# Shaping a minibinder for the UPF0225 protein EBB59_09600

How can a small helical protein cover a surface that is partly greasy, partly charged and partly exposed loop backbone? Nonpolar groups favor burial, while polar groups need new partners when they give up water. This site on UPF0225 protein EBB59_09600, from Gammaproteobacteria, poses both problems at once.

Target sequence: MKAETCPCDRARAYADCCGRLHAGAPAADAEALMRSRYSAYVLGAEDYLRASWHPSTRPQGPLLEALTRLKWLRLKVLAHRRCDDDHAEVEFVARYLDNGRHRQLRENSRFRREAGRWYYVDGDIG

Starting binder: MTDKEIFVEEAKKFQKKNYGKPTKKQEKKLDKAFEKVYEKYKKYLDVSTIVNNAMLLYILVAEPIEEILKQ

The two are predicted to dock like this:
Amino acid sequence: MKAETCPCDRARAYADCCGRLHAGAPAADAEALMRSRYSAYVLGAEDYLRASWHPSTRPQGPLLEALTRLKWLRLKVLAHRRCDDDHAEVEFVARYLDNGRHRQLRENSRFRREAGRWYYVDGDIG
Amino acid sequence: MTDKEIFVEEAKKFQKKNYGKPTKKQEKKLDKAFEKVYEKYKKYLDVSTIVNNAMLLYILVAEPIEEILKQ
Repeated sequence: MKAETCPCDRARAYADCCGRLHAGAPAADAEALMRSRYSAYVLGAEDYLRASWHPSTRPQGPLLEALTRLKWLRLKVLAHRRCDDDHAEVEFVARYLDNGRHRQLRENSRFRREAGRWYYVDGDIG
Repeated sequence: MTDKEIFVEEAKKFQKKNYGKPTKKQEKKLDKAFEKVYEKYKKYLDVSTIVNNAMLLYILVAEPIEEILKQ
């Protein structure tokens, strides 16, 4: 595991990065949560995605089954804005292959902190 | 509303929000394209999943939107 890089950051080992959050550690801020969710999409960790989704917006059905054709290539965080103690936004770009074609996704994601834990709420595509 | 109708309505809202108002001709093509996407993915998709998941919706429908709006 130490030899494996984190999907969210090529400079870090997974075990020392998103792996800590996937194992149960709370995210220190919304950016850490966003990075851990990206890694969860890459690794197929659907339970983590659902658990880190705010209950008010949490989907009921499968999260990843429609995405199996994708290959995630790279994440870049563009901005992190703390709106107040319990609300934050993180803007990112993710690159992926879809049936061999290169595509990019840019999202401004909204996060809320409740009882000391950050949750993903929703986002806007940019 | 049926699941197909819900999907198409969400895709239309997404398209207008992110790509602007289509012409009536484009809108007819988009409606058909969104139905086709739903039929392709309905086995793998619960419509509740797309309502609050802009990323998933983008992945499913952005390419057909962009193709139709070029016309």

All structures and binding outcomes here are computed predictions, not laboratory measurements. Each step mutates the parent sequence, meaning the best binder so far, and is compared with it.

## Step 1

Would a variant with Asn52 to Lys and Glu63 to Asp be preferred over the parent sequence?

No, the parent is predicted to bind better. Lys52 moves a backbone hydrogen bond from target Thr57 to Ser56. Asp63 keeps the salt bridge to target Arg101 and adds Arg103, but remains near the like-charged Asp98. The added pairing apparently fails to offset other changes, including binder Ser48 losing its hydrogen bond to the target's Gln60 backbone.

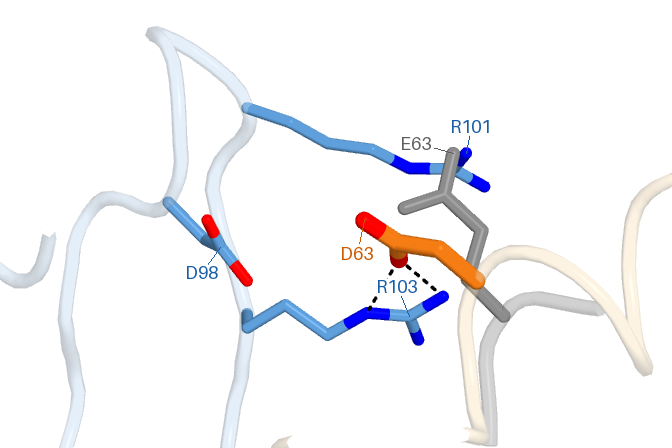
Glu63 to Asp, with the old side chain gray, the new one orange, and target Asp98, Arg101 and Arg103 blue. Only one of the repeated predictions is pictured each time, with dashes for its possible hydrogen bonds; a bond that most other predictions lack is treated as absent in the text.

## Step 2

How do binder Tyr41 to Ile, Thr49 to Met and Ala54 to Ile affect recognition of the target?

Predicted recognition suffers. Ile54 extends its reach to target Gly123 and Asp124, but Ile41 abandons target Arg69, and Met49 lacks threonine's hydrogen bond to the target's Pro62 backbone. Trading these polar links for nonpolar bulk may be a poor exchange.

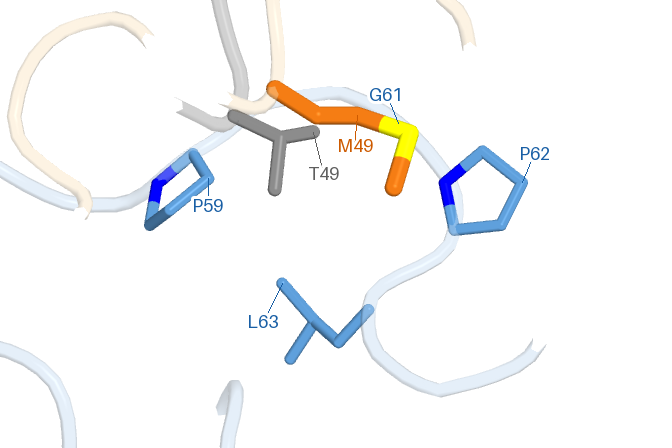
Thr49 to Met beside target Pro59, Gly61, Pro62 and Leu63.

## Step 3

True or false: Lys17 to Arg with Leu60 to Trp changes binding very little?

False; predicted binding deteriorates sharply. Although still positive, Arg17 in the first helix loses the salt bridge to target Asp124. Trp60 in the fourth helix rests against target Ala66, which leucine only grazed. The larger side chains may fit poorly, but their effects cannot be separated.

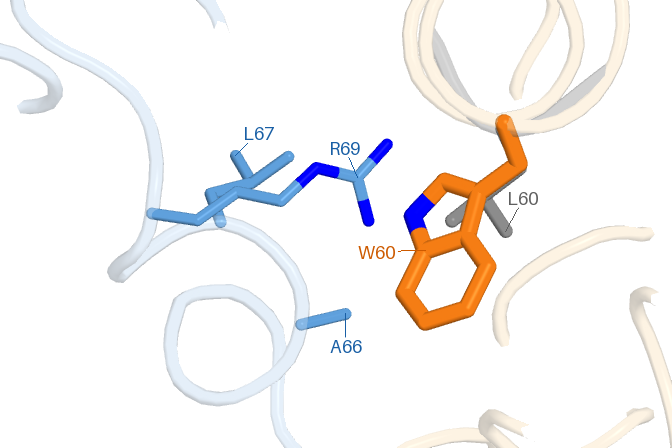
Leu60 to Trp near target Ala66, Leu67 and Arg69.

## Step 4

Would Tyr44 to Glu with Tyr58 to Ser engage the target better than the parent?

No, the parent is expected to bind far better. Glu44 gives up target Ala66 and puts negative charge beside Glu65. Ser58 loses tyrosine's hydrogen bonds to target Arg103 and the Gln104 backbone, and scarcely reaches Leu105 and Ile125. Repulsion and lost nonpolar cover probably both contribute.

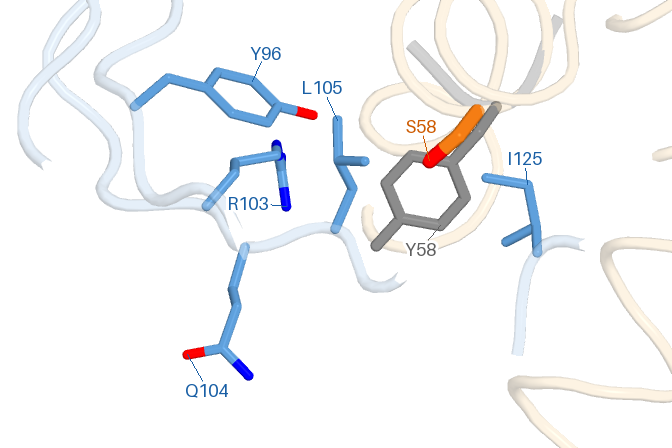
Tyr58 to Ser among target Arg103, Gln104, Leu105 and Ile125.

## Step 5

What happens to recognition with Phe14 to His, Tyr44 to Arg and Glu63 to Gln?

It suffers greatly in the prediction. His14 retains little contact with target Ile125, and neutral Gln63 loses the salt bridge to target Arg101. Arg44 touches target Glu65 without forming a salt bridge and lets go of Ala66, so opposite charges alone do not guarantee pairing.

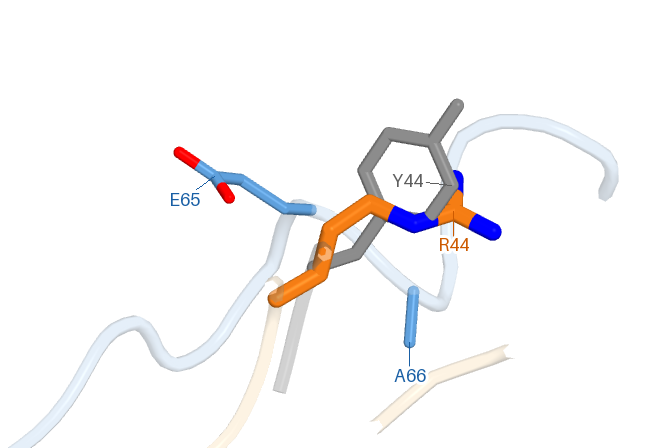
Tyr44 to Arg beside target Glu65 and Ala66.

## Step 6

True or false: Tyr44 to Trp, Met55 to Ser and Leu60 to Trp leave binding much the same?

False; modelled binding deteriorates. Trp44 preserves tyrosine's contacts, and Trp60 spreads over target Ala66, Leu67 and Arg69. Ser55 gains a hydrogen bond to target Glu107 but leaves target Tyr41, while binder Leu56 loses target Leu67. The new contacts may not repay that lost hydrophobic packing.

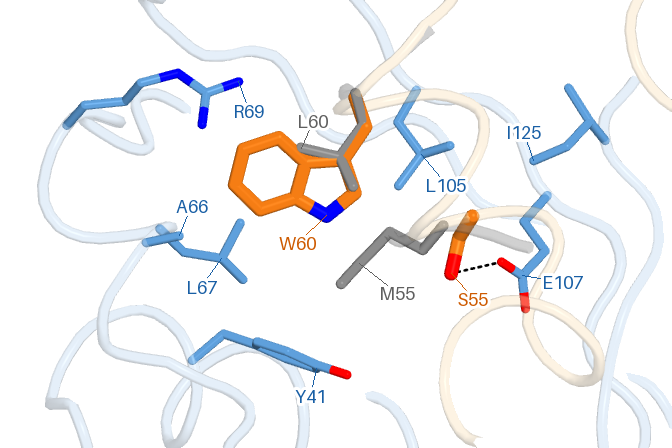
Met55 to Ser and Leu60 to Trp, with target Tyr41, Leu67, Arg69, Leu105 and Glu107.

## Step 7

Would Asn18 to Val, Thr49 to Val and Ala62 to Ile be preferred over the parent?

Yes, this variant is predicted to bind better and becomes the parent sequence. Ile62 lies against target Arg103, which alanine hardly reached, plausibly using arginine's nonpolar stem. Val49 exchanges threonine's loop contacts for target Gly61, as binder Tyr44, Asp46 and Ser48 gain contacts along that loop. Val18 only brushes target Ile125 and Gly126. No mutation can be credited alone.

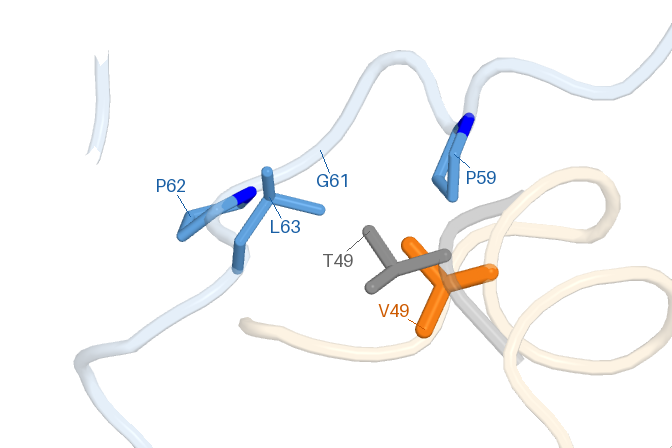
Thr49 to Val beside target Pro59, Gly61, Pro62 and Leu63.

## Step 8

How does recognition respond to Asn52 to Lys, Tyr58 to Phe and Glu63 to Asp?

It is predicted to suffer badly, and the binder cannot be placed reliably. In the parent, Asn52 and Tyr58 hydrogen-bond to the target backbone at Thr57 and Gln104, while Glu63 pairs with target Arg101. Removing tyrosine's hydroxyl may compound the two mutations from step 1, though the new contacts are unknown.

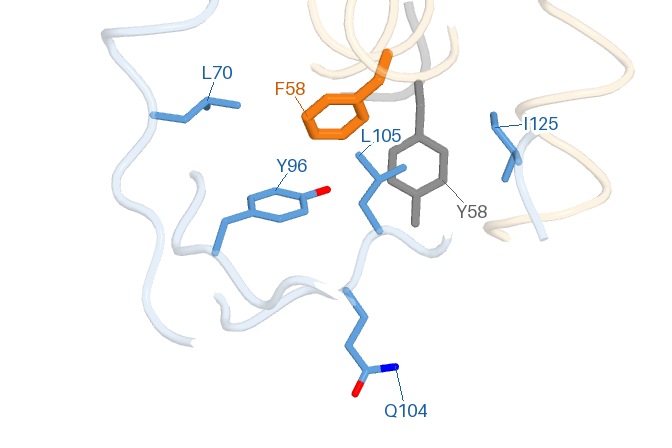
Tyr58 to Phe with target Tyr96, Gln104, Leu105 and Ile125.

## Step 9

True or false: Val49 to Glu, Met55 to Val and Leu56 to Val make little difference?

False; computed binding falls steeply. Glu49 adds backbone hydrogen bonds to target Gln60 and Gly61, and Val56 still meets target Leu67. Val55, however, keeps only target Leu105, losing target Tyr41 and Trp72. Valine is probably too short to replace methionine here, and its branching also suits helices less well.

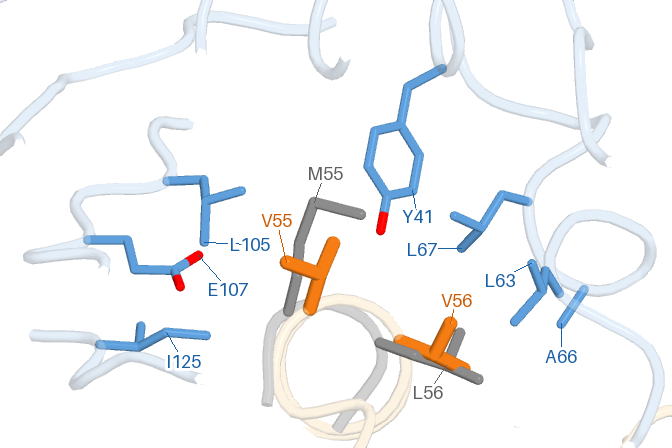
Met55 to Val and Leu56 to Val near target Tyr41, Leu67 and Leu105.

## Step 10

Would Val49 to Ser, Ile59 to Met and Ile62 to Gln be favored over the parent?

No, the parent is predicted to bind far better, and the variant's placement is uncertain. The parent's Ile59 nestles among target Leu67, Leu70, Trp72, Tyr96 and Leu105, while Val49 and Ile62 touch target Gly61 and Arg103. Disturbing Ile59's hydrophobic fit is a plausible but unisolated cause.

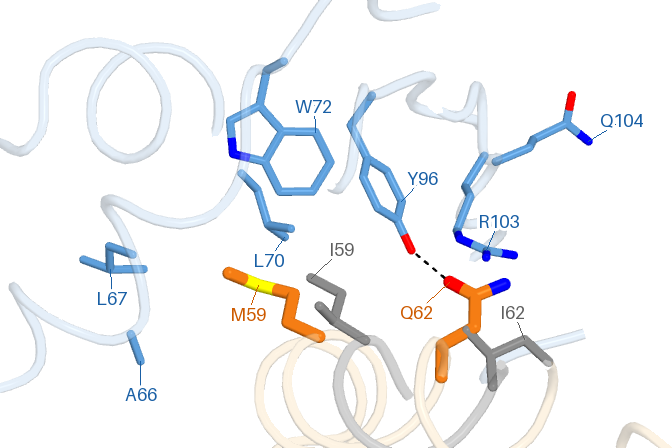
Ile59 to Met and Ile62 to Gln with target Leu67, Leu70, Trp72, Tyr96 and Arg103.

## Step 11

What do Phe14 to Tyr, Met55 to Val and Glu63 to Trp do to recognition?

Predicted recognition suffers greatly, with no dependable bound arrangement to inspect. The parent's Phe14 touches target Ile125, and Glu63 pairs with target Arg101, which tryptophan cannot do by charge. Shortening Met55 may again sacrifice its reach to the target's aromatic rings.

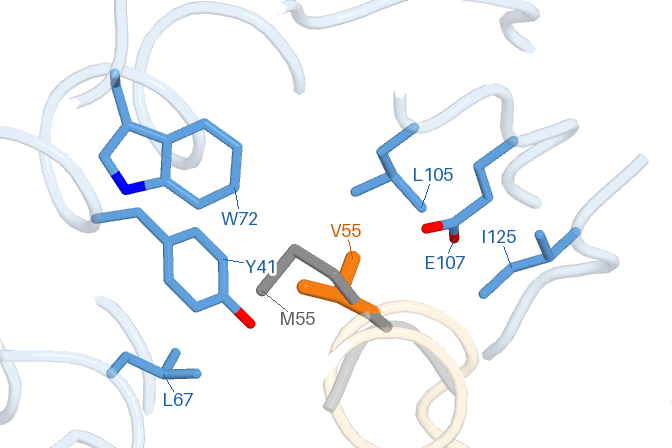
Met55 to Val among target Tyr41, Trp72 and Leu105.

## Step 12

True or false: Asp31 to Lys with Ala54 to Pro hardly alters binding?

False; binding is predicted to be much weaker. Binder position 31 has no lasting target contact either way, while Pro54 keeps target Ile125 and adds Gly123. Several loop contacts gained in step 7 disappear. Contacts alone explain so large a drop poorly; proline may distort the start of the fourth helix.

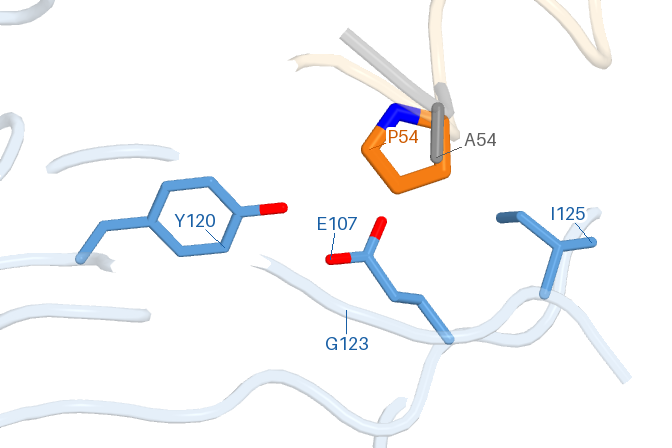
Ala54 to Pro near target Gly123 and Ile125.

## Step 13

Would Tyr44 to Asn, Ala54 to Asn and Leu56 to Phe engage the target better?

No, modelled binding favors the parent. Asn44 hydrogen-bonds to target Glu65 but gives up Pro62 and Ala66. Asn54 trades target Ile125 for a bond to the Gly123 backbone, and Phe56 adds target Tyr41 and Leu63. The new hydrogen bonds, competing with water, may be worth less than the packing they replace.

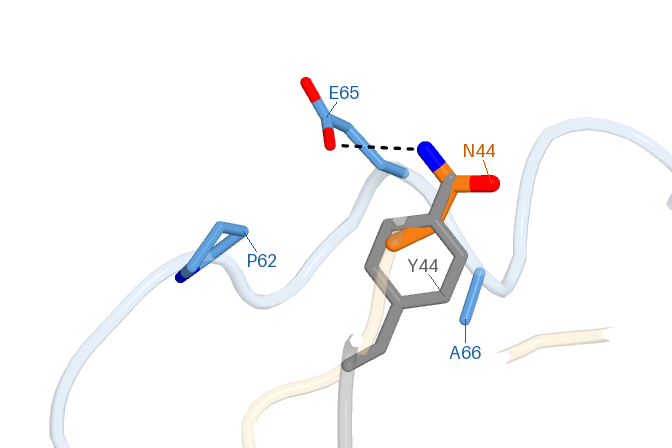
Tyr44 to Asn beside target Pro62, Glu65 and Ala66.

## Step 14

Could you explain how Lys17 to Ile with Leu60 to Ala affects recognition?

It is expected to suffer severely, and no trustworthy placement emerges. Isoleucine cannot reproduce Lys17's salt bridge with target Asp124, while the parent's Leu60 merely skims target Arg69. These modest contacts leave the size of the loss unexplained.

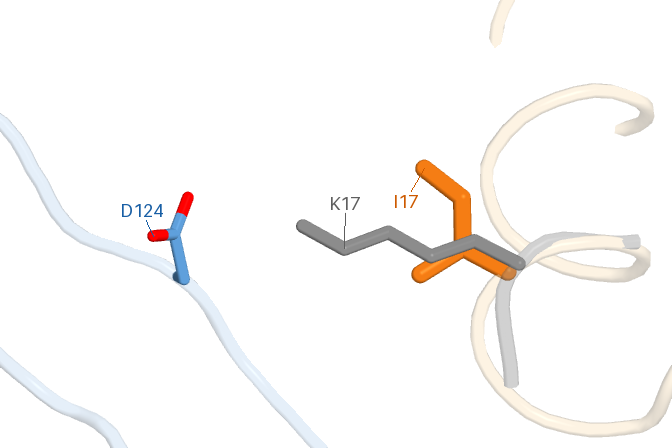
Lys17 to Ile near target Asp124, with the variant laid onto the parent's pose.

## Step 15

True or false: Phe14 to Ile with Ile62 to Gln changes binding very little?

False; predicted binding improves, and both mutations enter the parent sequence. Gln62 stays against target Arg103 and adds hydrogen bonds to Tyr96 and the Gln104 backbone. Ile14 only grazes target Ile125, and binder Lys17 loses its salt bridge, so neither contact seems essential. Glutamine's bonds may explain the gain, but it is not tested alone and did not rescue step 10.

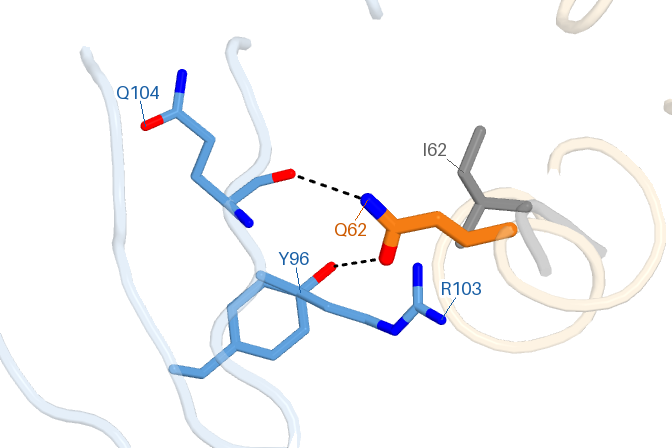
Ile62 to Gln with target Tyr96, Arg103 and Gln104.

## Step 16

Would Asp46 to Leu, Ser48 to Asp and Glu63 to Asp be preferred over this parent?

No, the parent is predicted to bind better. Leu46, in a binder loop, remains marginal. Asp48 keeps the backbone bond to target Gln60 and adds contact with Pro59. Asp63 pairs with target Arg103 but approaches Asp98. That repulsion, or binder Met55 losing target Trp72, may outweigh the gains.

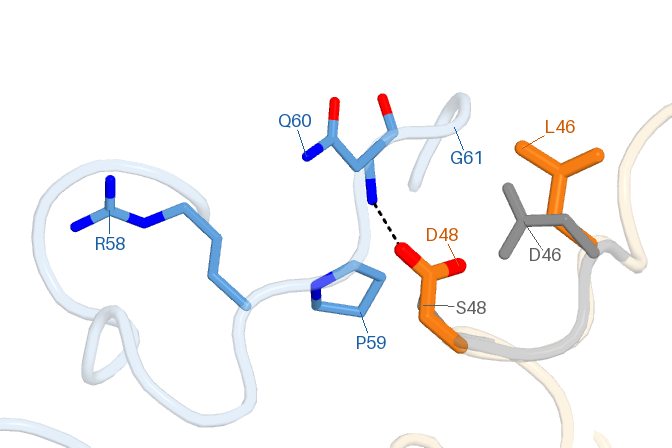
Ser48 to Asp and Asp46 to Leu beside target Pro59, Gln60 and Gly61.

## Step 17

What effect do Asp46 to Leu and Asn52 to Lys have on recognition?

Computed recognition suffers greatly. Leu46, like aspartate, hardly meets target Gln60. Lys52 still touches target Thr57 but loses asparagine's backbone hydrogen bond. Binder Ser48 also loses its bond, and Tyr44 leaves target Glu65 and Ala66, suggesting a wider shift along the target's loops.

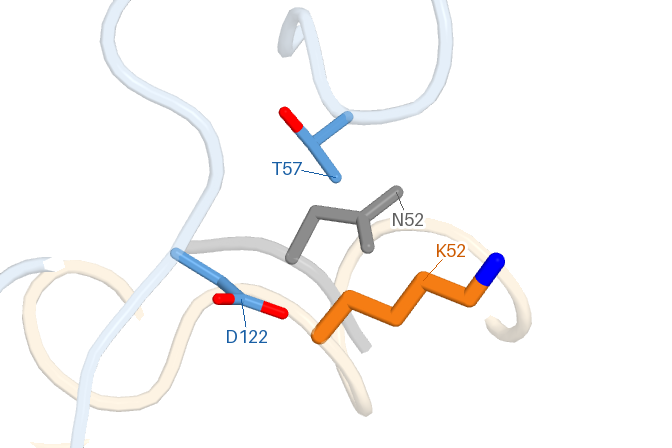
Asn52 to Lys with target Thr57 and Asp122.

## What does this target want from a binder?

The best design comes from step 15 and is predicted to bind far better than the start, with a confidently modelled interface. It carries Phe14 to Ile, Asn18 to Val, Thr49 to Val and Ala62 to Gln.

Final binder: MTDKEIFVEEAKKIQKKVYGKPTKKQEKKLDKAFEKVYEKYKKYLDVSVIVNNAMLLYILVQEPIEEILKQ

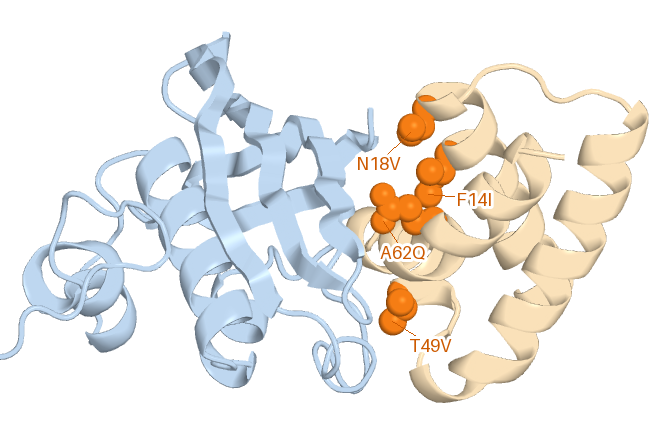
The final complex, with the target pale blue, the binder pale orange and side chains that differ from the start as orange spheres.

The predictions favor a hydrophobic face on the binder's fourth helix: long Met55 against target Tyr41, Trp72 and Leu105, Leu56 against target Leu67, aromatic Tyr58 over target Leu105 and Ile125, and branched Ile59 among the target's leucines and Trp72. Binder Tyr44 covers target Glu65 and Ala66, and Val18 meets target Ile125.

Around that face, they favor neutral polar side chains that bond to target backbone: Ser48 to Gln60, Asn52 to Thr57, and Gln62 to Gln104, with a further bond to target Tyr96. Binder Glu66 supplies a negative partner for target Arg103.

Because mutations came in groups, the cautions are tentative. The predictions disfavor variants that shorten Met55, replace Tyr44, Tyr58, Lys17 or Leu60, or introduce Lys52, Pro54 or Asp63, even when new contacts appear.